Substitutions in a nanobody designed against KhpA

The target was the bacterial RNA-binding protein KhpA: MADQVEDIVSLVESVVVPLIDYPDEFEIVGNETDGTLLVEMRVNPEDAGKVIGRQGRVIKAIRTLARAAASRANMHVEVELLD

The starting nanobody, numbered sequentially along its chain, was: QVQLQESGGGLVMTGGSLRLSCAVSGRTYNVRSMAWFRQAPGKEREFVSGMVFVLDLTYSADSVKDRFTISRDKTKNTVYLQMNSLKPEDTAVYYCAAARSVLVAGLVNPEKYHYWGQGTQVTVSS

In silico complex, binder last:
């Protein structure tokens, strides 16, 4: 379980880090409960638009990849960018 | 919560070697960067060596870069500091630190770290 959660957190991290200018301000935390994983991110405000993308296209793609990985581990995942 | 526990410190002669371990427990998937710091009596805590997991990046202070190597065993959730060719000036308490952030420029800055171990004493005798 912890290894599978690590893989999902790392996947999201690997996609986000190349998109942002201020990685020192990027935080990512997971919280797994009963097969549901909540992945919450914070970024520098100047990077938020890069992670969301136009019409939410980037964050939607991130969620799609995370859900595919979680499905292989029989988990549900929610990915949120916090203010 | 994340907890860090250092081990492997002790007394060693000049020229000897030690390997420090930092075991990570709790929500280990929330640790994204780790580093070793040290503090000698009467001195400020100083950066020794650090690692940014996603970038597969390691970096060590100039004073130790030819002698100390940081490494990680992901399956054991443990980061190591291999210390070779030890000198009396390496005598200090060594601290393991961990961050939820991908630290690049901030890797050397102790204020960027969210979790700290209790420290392990390294004493290098003449």
């Amino acid at each position: 379980m912890a290894d599978q959660v690590e893989d999902i957190v790392s996947l999201v991290e690997s996609v986000v880090v190349p998109l942002i200018d201020y990685p020192d301000e990027f935080e990512i935390v997971g919280n797994e409960t009963d097969g549901t994983l909540l992945v919450e991110m914070r970024v520098n405000p100047e990077d938020a638009g890069k992670v969301i993308g136009r019409q939410g296209r980037v964050i939607k793609a991130i969620r799609t990849l995370a859900r595919a990985a979680a499905s292989r581990a029989n988990m549900h995942v929610e990915v949120e960018l916090l203010d | 919560q994340v907890q860090l526990q250092e081990s492997g410190g002790g007394l060693v002669m000049t020229g000897g070697s030690l390997r420090l371990s930092c075991a990570v427990s709790g929500r280990t998937y929330n640790v994204r960067s780790m580093a070793w710091f040290r503090q000698a009596p009467g001195k400020e805590r100083e950066f020794v060596s650090g690692m940014v997991f996603v970038l597969d990046l390691t970096y060590s202070a100039d004073s130790v870069k030819d002698r100390f190597t940081i490494s990680r065993d992901k399956t054991k959730n443990t980061v190591y500091l291999q210390m070779n060719s030890l000198k009396p000036e390496d005598t200090a308490v060594y601290y393991c630190a961990a961050a939820r952030s991908v630290l690049v420029a901030g890797l050397v800055n102790p204020e960027k770290y969210h979790y700290w171990g209790q420290g392990t004493q390294v004493t290098v005798s003449s």

Every structure and binding effect described here was computed, and none was measured.

1. The first candidate carried Y29N in the nanobody's CDR1, where Tyr29 rested against the target's helical Val5 and Glu6 and strand residue Gly30. Predicted affinity fell sharply relative to the starting design, which remained the baseline. No reliable binding geometry emerged. A small polar amide probably could not cover the surface between helix and strand as the aromatic ring had.

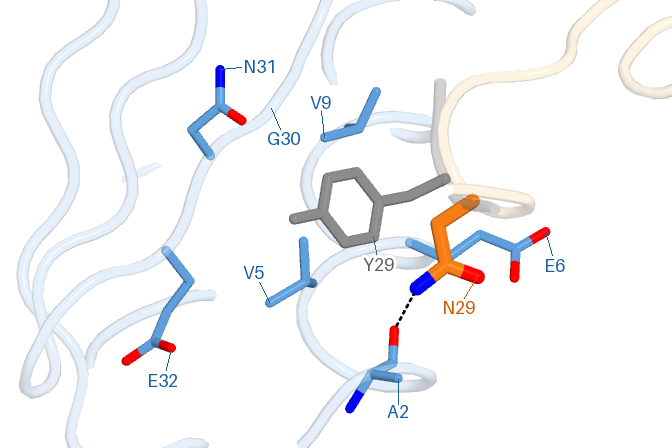
Y29N, with the old side chain in gray, the new one in orange, and target residues including Val5, Glu6 and Gly30 in blue. In every panel, a dashed line is a polar contact in that particular model; the text goes by what most predictions agree on, which may be fewer bonds.

2. Y29I replaced the same ring, while V104Y changed a CDR3 valine that touched the target's Pro23 and hydrogen-bonded through its backbone to Asp24. The pair came out far behind in the prediction, and the nanobody could not be placed with confidence. Hydrophobicity alone may be insufficient at position 29, although either substitution could have been responsible.

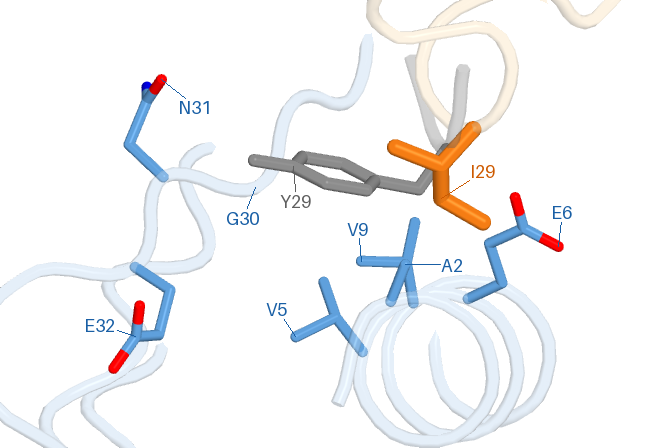
Y29I beside target residues Val5, Glu6, Val9 and Gly30.

3. L103N and H114N altered two CDR3 residues, Leu103 and His114, that only grazed the target's Asp24 and Glu27, respectively. The modelled interaction became much weaker. The arrangement of the complex was now uncertain, a loss that such marginal contacts did not explain.

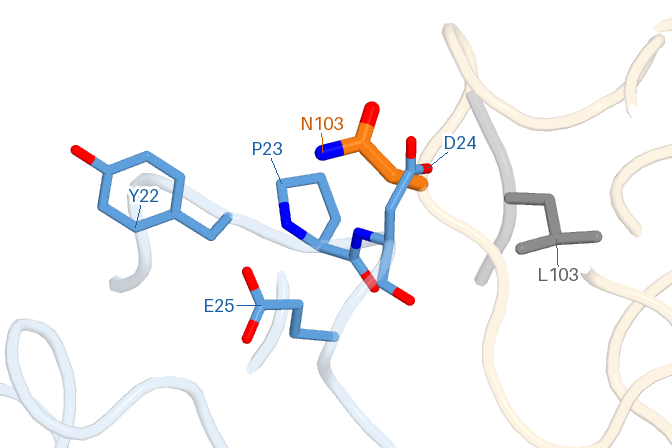
L103N, overlaid on the baseline pose near target residues Pro23 and Asp24.

4. T28N and Y29R changed neighbors in CDR1: Thr28 brushed the target's Glu6, and Tyr29 lay against Val5, Glu6 and Gly30. This candidate scored far below the baseline and had no dependable pose. Although arginine can pair with glutamate, its flexible, charged side chain may have been a poor replacement for a broad ring. The effect of Asn28 could not be separated.

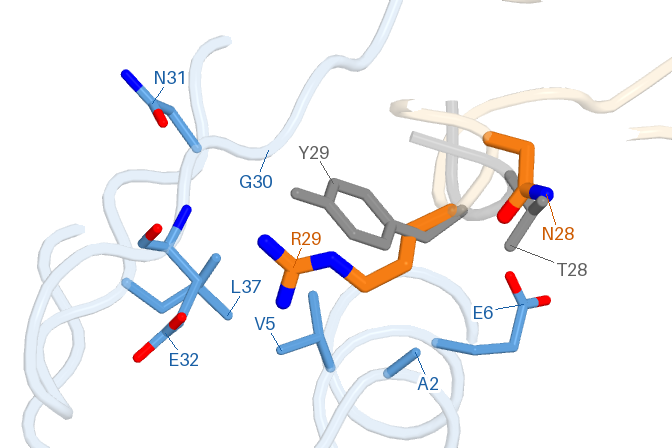
T28N and Y29R, overlaid on the baseline pose by target residues Val5, Glu6 and Gly30.

5. R100H was combined with V104Y in CDR3. Arg100 formed a salt bridge with the target's Glu27 and leaned on Val29, while Val104 met Pro23 and Asp24. Predicted binding was reduced. His100 still touched Val29 but lacked the salt bridge, and Tyr104 preserved the valine's contacts. Elsewhere, the target's Glu6 exchanged its salt bridge with nanobody Arg32 for one with Arg72. The altered charge pairing may have accounted for the decline.

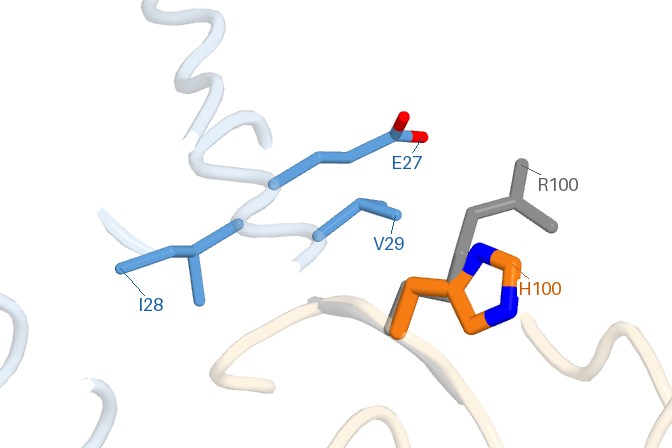
R100H beside target residues Glu27, Ile28 and Val29.

6. Y29W enlarged the ring lying on the target's Val5, Glu6 and Gly30, and K112R replaced a CDR3 lysine with no persistent target contact. Predicted affinity rose, and both substitutions entered the baseline. Trp29 kept the tyrosine's partners, reached Ala2 and Val9 as well, and hydrogen-bonded to the Gly30 backbone. Arg112 settled against the target's Asp24 and bonded to its backbone. Both the indole, with its wide face and NH donor, and the guanidinium group plausibly helped.

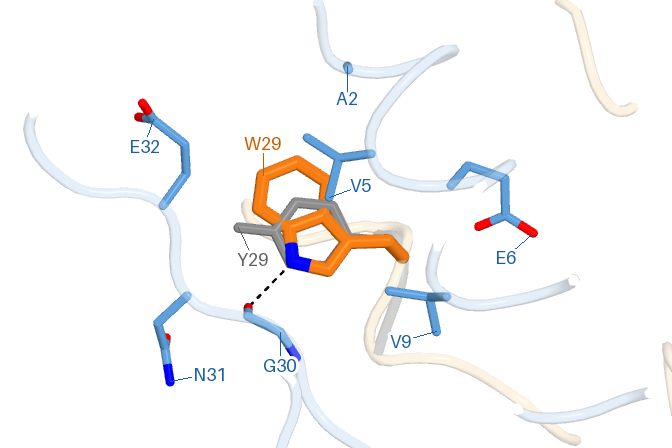
Y29W among target residues Ala2, Val5, Glu6, Val9 and Gly30.

7. L55M changed a CDR2 leucine at the fringe of the target's Val17, and G106T changed a CDR3 glycine whose backbone bonded to the target's Asp24. The candidate finished far behind the new baseline in the prediction, without a well-defined complex. Branched threonine may have disfavored a loop conformation open to glycine, though methionine could also have contributed.

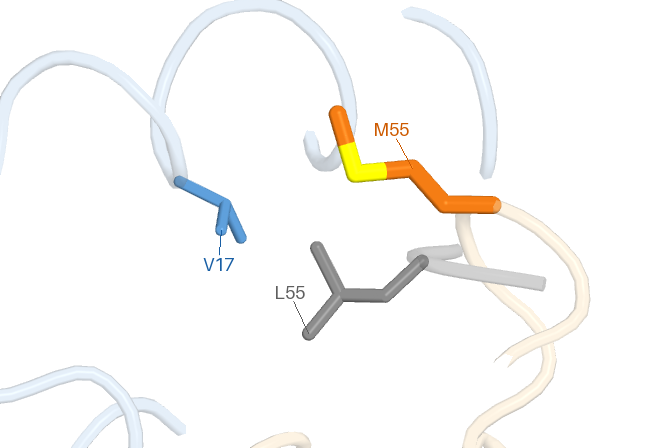
L55M, overlaid on the baseline pose next to the target's Val17.

8. W29F and R112K altered the tryptophan spanning the target's helix and Gly30 and the arginine holding its Asp24. Predicted binding was greatly reduced, and no trustworthy pose remained. Phenylalanine is smaller than tryptophan and has no side-chain hydrogen-bond donor. Because the starting design had adopted a defined pose with Lys112 and Tyr29, the result suggested that a polar group on the ring mattered too.

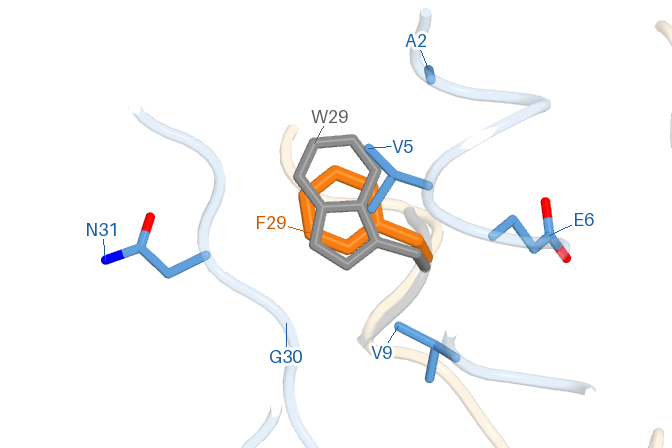
W29F facing target residues Ala2, Val5, Val9 and Gly30.

9. L103D put a carboxylate in place of the CDR3 leucine that lightly touched the target's Asp24. Predicted affinity dropped steeply, and the nanobody's placement became uncertain. Repulsion from Asp24 was one possible cause; another was the loss of a nonpolar side chain that supported the loop.

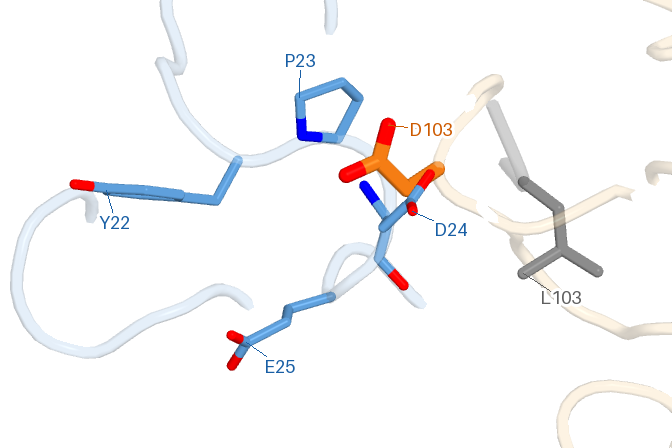
L103D, overlaid on the baseline pose near target residues Pro23, Asp24 and Glu25.

10. N30I replaced the CDR1 asparagine that lay against the target's Val29 and hydrogen-bonded to the backbone of Gly30. The modelled interaction grew far weaker, leaving no credible contacts to inspect. Isoleucine offers nonpolar surface but cannot hydrogen-bond through its side chain, so a polar link to the strand was probably important here.

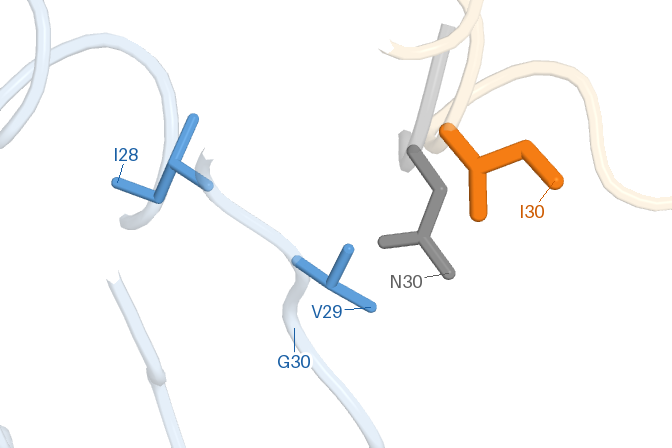
N30I alongside target residues Ile28, Val29 and Gly30.

11. R32P exchanged a CDR1 arginine that formed salt bridges with the target's Glu6 and Glu13, hydrogen-bonded to Ser10 and touched Ile28. The candidate scored far below the baseline, with no settled geometry. Proline could supply neither the charge nor the reach suited to this acidic helix face, and its ring may also have distorted the backbone.

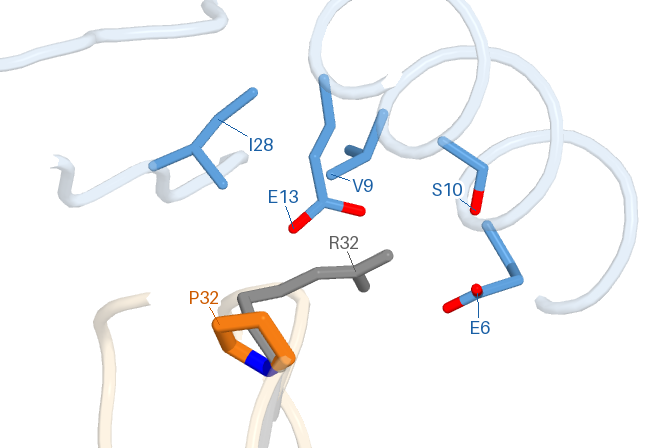
R32P, overlaid on the baseline pose with target residues Glu6, Ser10, Glu13 and Ile28.

12. L103N was next made alone, at the leucine that skimmed the target's Asp24. Predicted binding was severely reduced, and the complex could not be modelled confidently. Since neutral asparagine shared the fate of aspartate, charge repulsion was an insufficient explanation. Leu103 more likely helped to shape CDR3, a role its target contacts would not reveal.

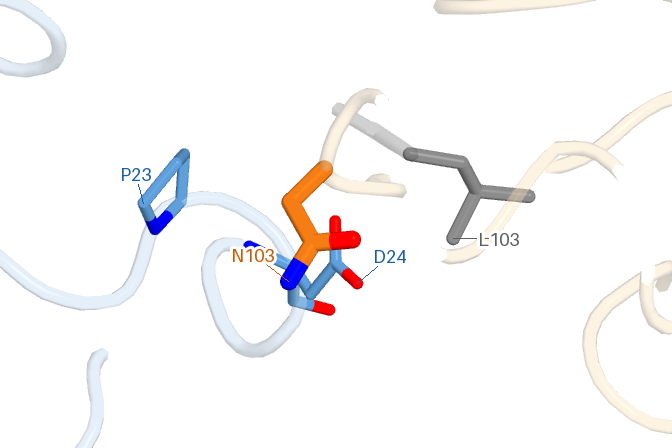
L103N, overlaid on the baseline pose beside the target's Pro23 and Asp24.

13. A105D changed a CDR3 alanine whose backbone hydrogen-bonded to the target's Asp24. This candidate came out ahead in the prediction and became the baseline. Asp105 retained the backbone bond but brought its negative charge close to that of Asp24, which would ordinarily be unfavorable. The contacts therefore did not explain the gain; an effect on loop conformation was possible.

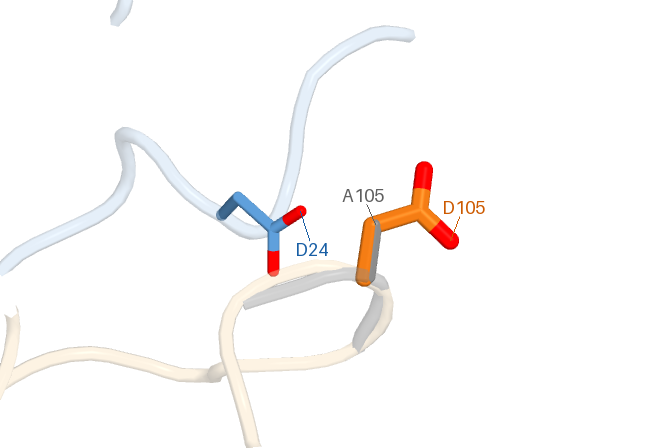
A105D next to the target's Asp24.

14. R32K and L103G replaced the arginine engaging the target's Glu6, Ser10, Glu13 and Ile28 and the leucine bordering its Asp24. Predicted affinity fell a long way, and no convincing pose was found. Lysine preserved the charge but may have been unable to serve several partners as guanidinium had. Glycine at the already sensitive position 103 could equally have caused the loss.

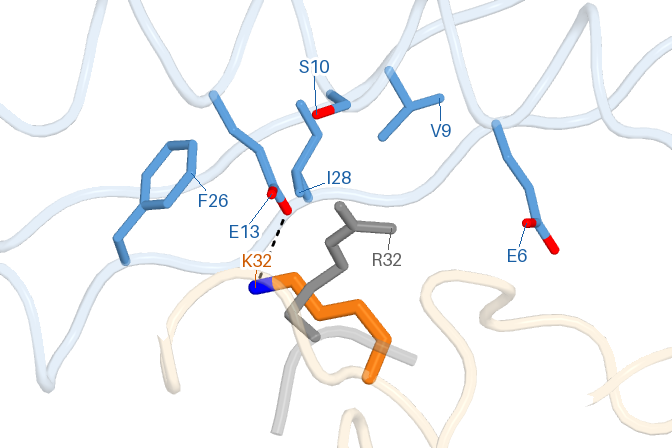
R32K facing target residues Glu6, Ser10, Glu13 and Ile28.

15. W29E and L103R introduced charges where tryptophan covered the target's Ala2, Val5, Glu6, Val9 and Gly30 and where leucine grazed Asp24. The modelled interaction weakened greatly and lost its defined geometry. Glutamate seemed ill suited to a largely nonpolar patch bearing an acid of its own, and arginine may have disturbed CDR3. Their effects were not isolated.

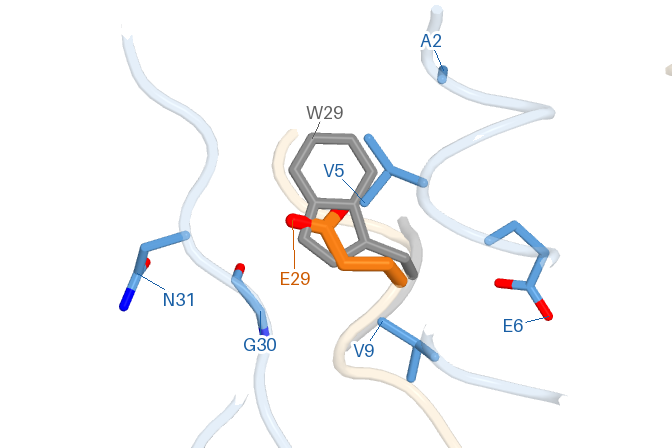
W29E, overlaid on the baseline pose among target residues Val5, Glu6, Val9 and Gly30.

16. R100S and V102I changed the CDR3 segment running beside the target's strand. Arg100 touched the target's Val29, formed a salt bridge with Glu27 and paired backbones with Ile28; Val102 contacted Glu13, Pro23 and Phe26 and paired backbones with Asp24 and Phe26. Predicted binding was improved, and both substitutions were carried forward. Ser100 gave up the salt bridge and Val29 but still touched Glu27 and bonded to Ile28. Ile102 kept the valine's contacts except the Asp24 bond. Elsewhere, nanobody Arg112 gained a salt bridge to the target's Asp24 and Arg27 packed against its Asn31, while Val104 drew away from Pro23. A modest reseating of the loops may have outweighed the losses, though neither substitution could be credited alone.

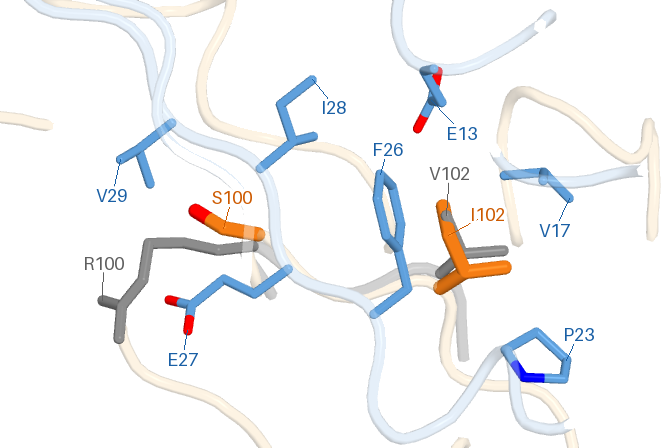
R100S and V102I with target residues Glu13, Pro23, Phe26, Glu27 and Ile28.

17. R112N replaced the CDR3 arginine that held the target's Asp24 by a salt bridge and a hydrogen bond to its backbone. The candidate scored far below the baseline. Asn112 made no lasting target contact, and packing was also lost between nanobody Arg27, Ser100 and Ile102 and the target's Asn31, Glu27 and Glu13, respectively. The long, positive side chain had apparently steadied the interface well beyond its own site.

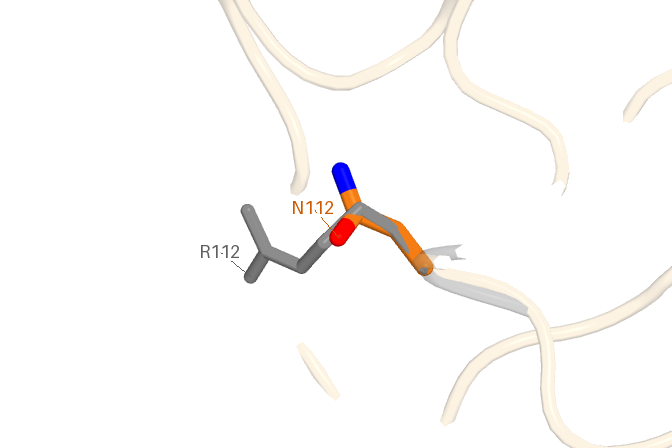
R112N, with the baseline nanobody overlaid on the candidate's pose.

18. S100N and I102S altered the serine adjoining the target's Glu27 and Ile28 and the isoleucine nestled among its Glu13, Pro23 and Phe26. Predicted affinity fell heavily, with no reliable pose, and the baseline stood. Serine at position 102 probably left a partly nonpolar site unfilled, although Asn100 might also have disrupted the backbone pairing.

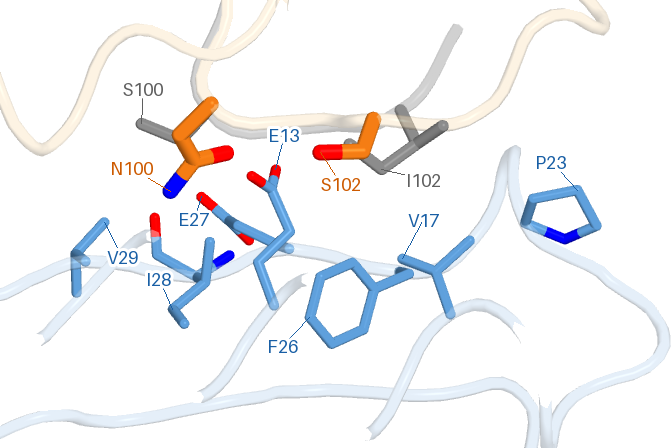
S100N and I102S, overlaid on the baseline pose with target residues Glu13, Pro23, Phe26 and Glu27.

The best design was candidate 16, which carried Y29W, R100S, V102I, A105D and K112R. It came out far ahead of the starting nanobody in the prediction, with a confidently modelled interface. Its sequence was: QVQLQESGGGLVMTGGSLRLSCAVSGRTWNVRSMAWFRQAPGKEREFVSGMVFVLDLTYSADSVKDRFTISRDKTKNTVYLQMNSLKPEDTAVYYCAAASSILVDGLVNPERYHYWGQGTQVTVSS

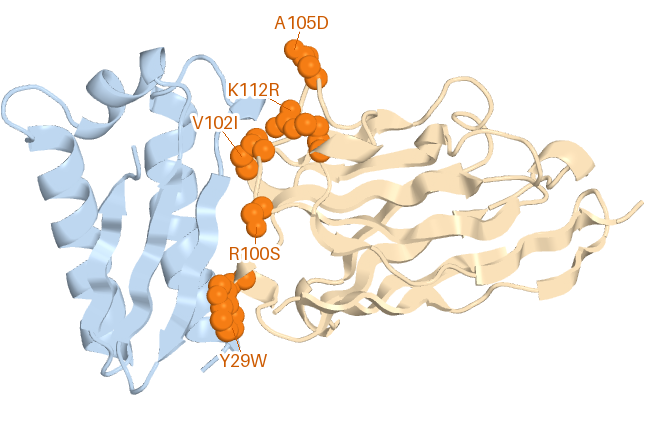
The final complex, with KhpA in pale blue, the nanobody in pale orange and the substituted side chains as orange spheres.

On KhpA's helix and adjoining strand, the predictions favored a large aromatic residue and well-placed polar groups from CDR1. Tryptophan served best at position 29, covering the target's Ala2, Val5 and Val9 while bonding to the Gly30 backbone. Asparagine at position 30 bonded to that same residue, and arginine at position 32 spanned the target's Glu6, Ser10 and Glu13. Nanobody Arg27, Val54 and Lys74 added contacts but were never varied.

Around the target's Pro23 to Ile28, the predictions favored a CDR3 that bonded largely through its backbone. Positions 100 and 102 paired with the target's Ile28 and Phe26, and positions 104 to 106 gathered around Asp24. The preferred side chains were a branched hydrophobic residue at 102, leucine at 103, aspartate over alanine at 105, and arginine at 112. Serine sufficed at 100 when accompanied by Ile102.

The predictions argued against small or charged residues at position 29, isoleucine at 30, proline at 32 and a short neutral residue at 112. Serine at 102 and threonine at 106 were suspect, though tested only in pairs. Polar replacements for Leu103 were also strongly disfavored, even though that residue scarcely met the target.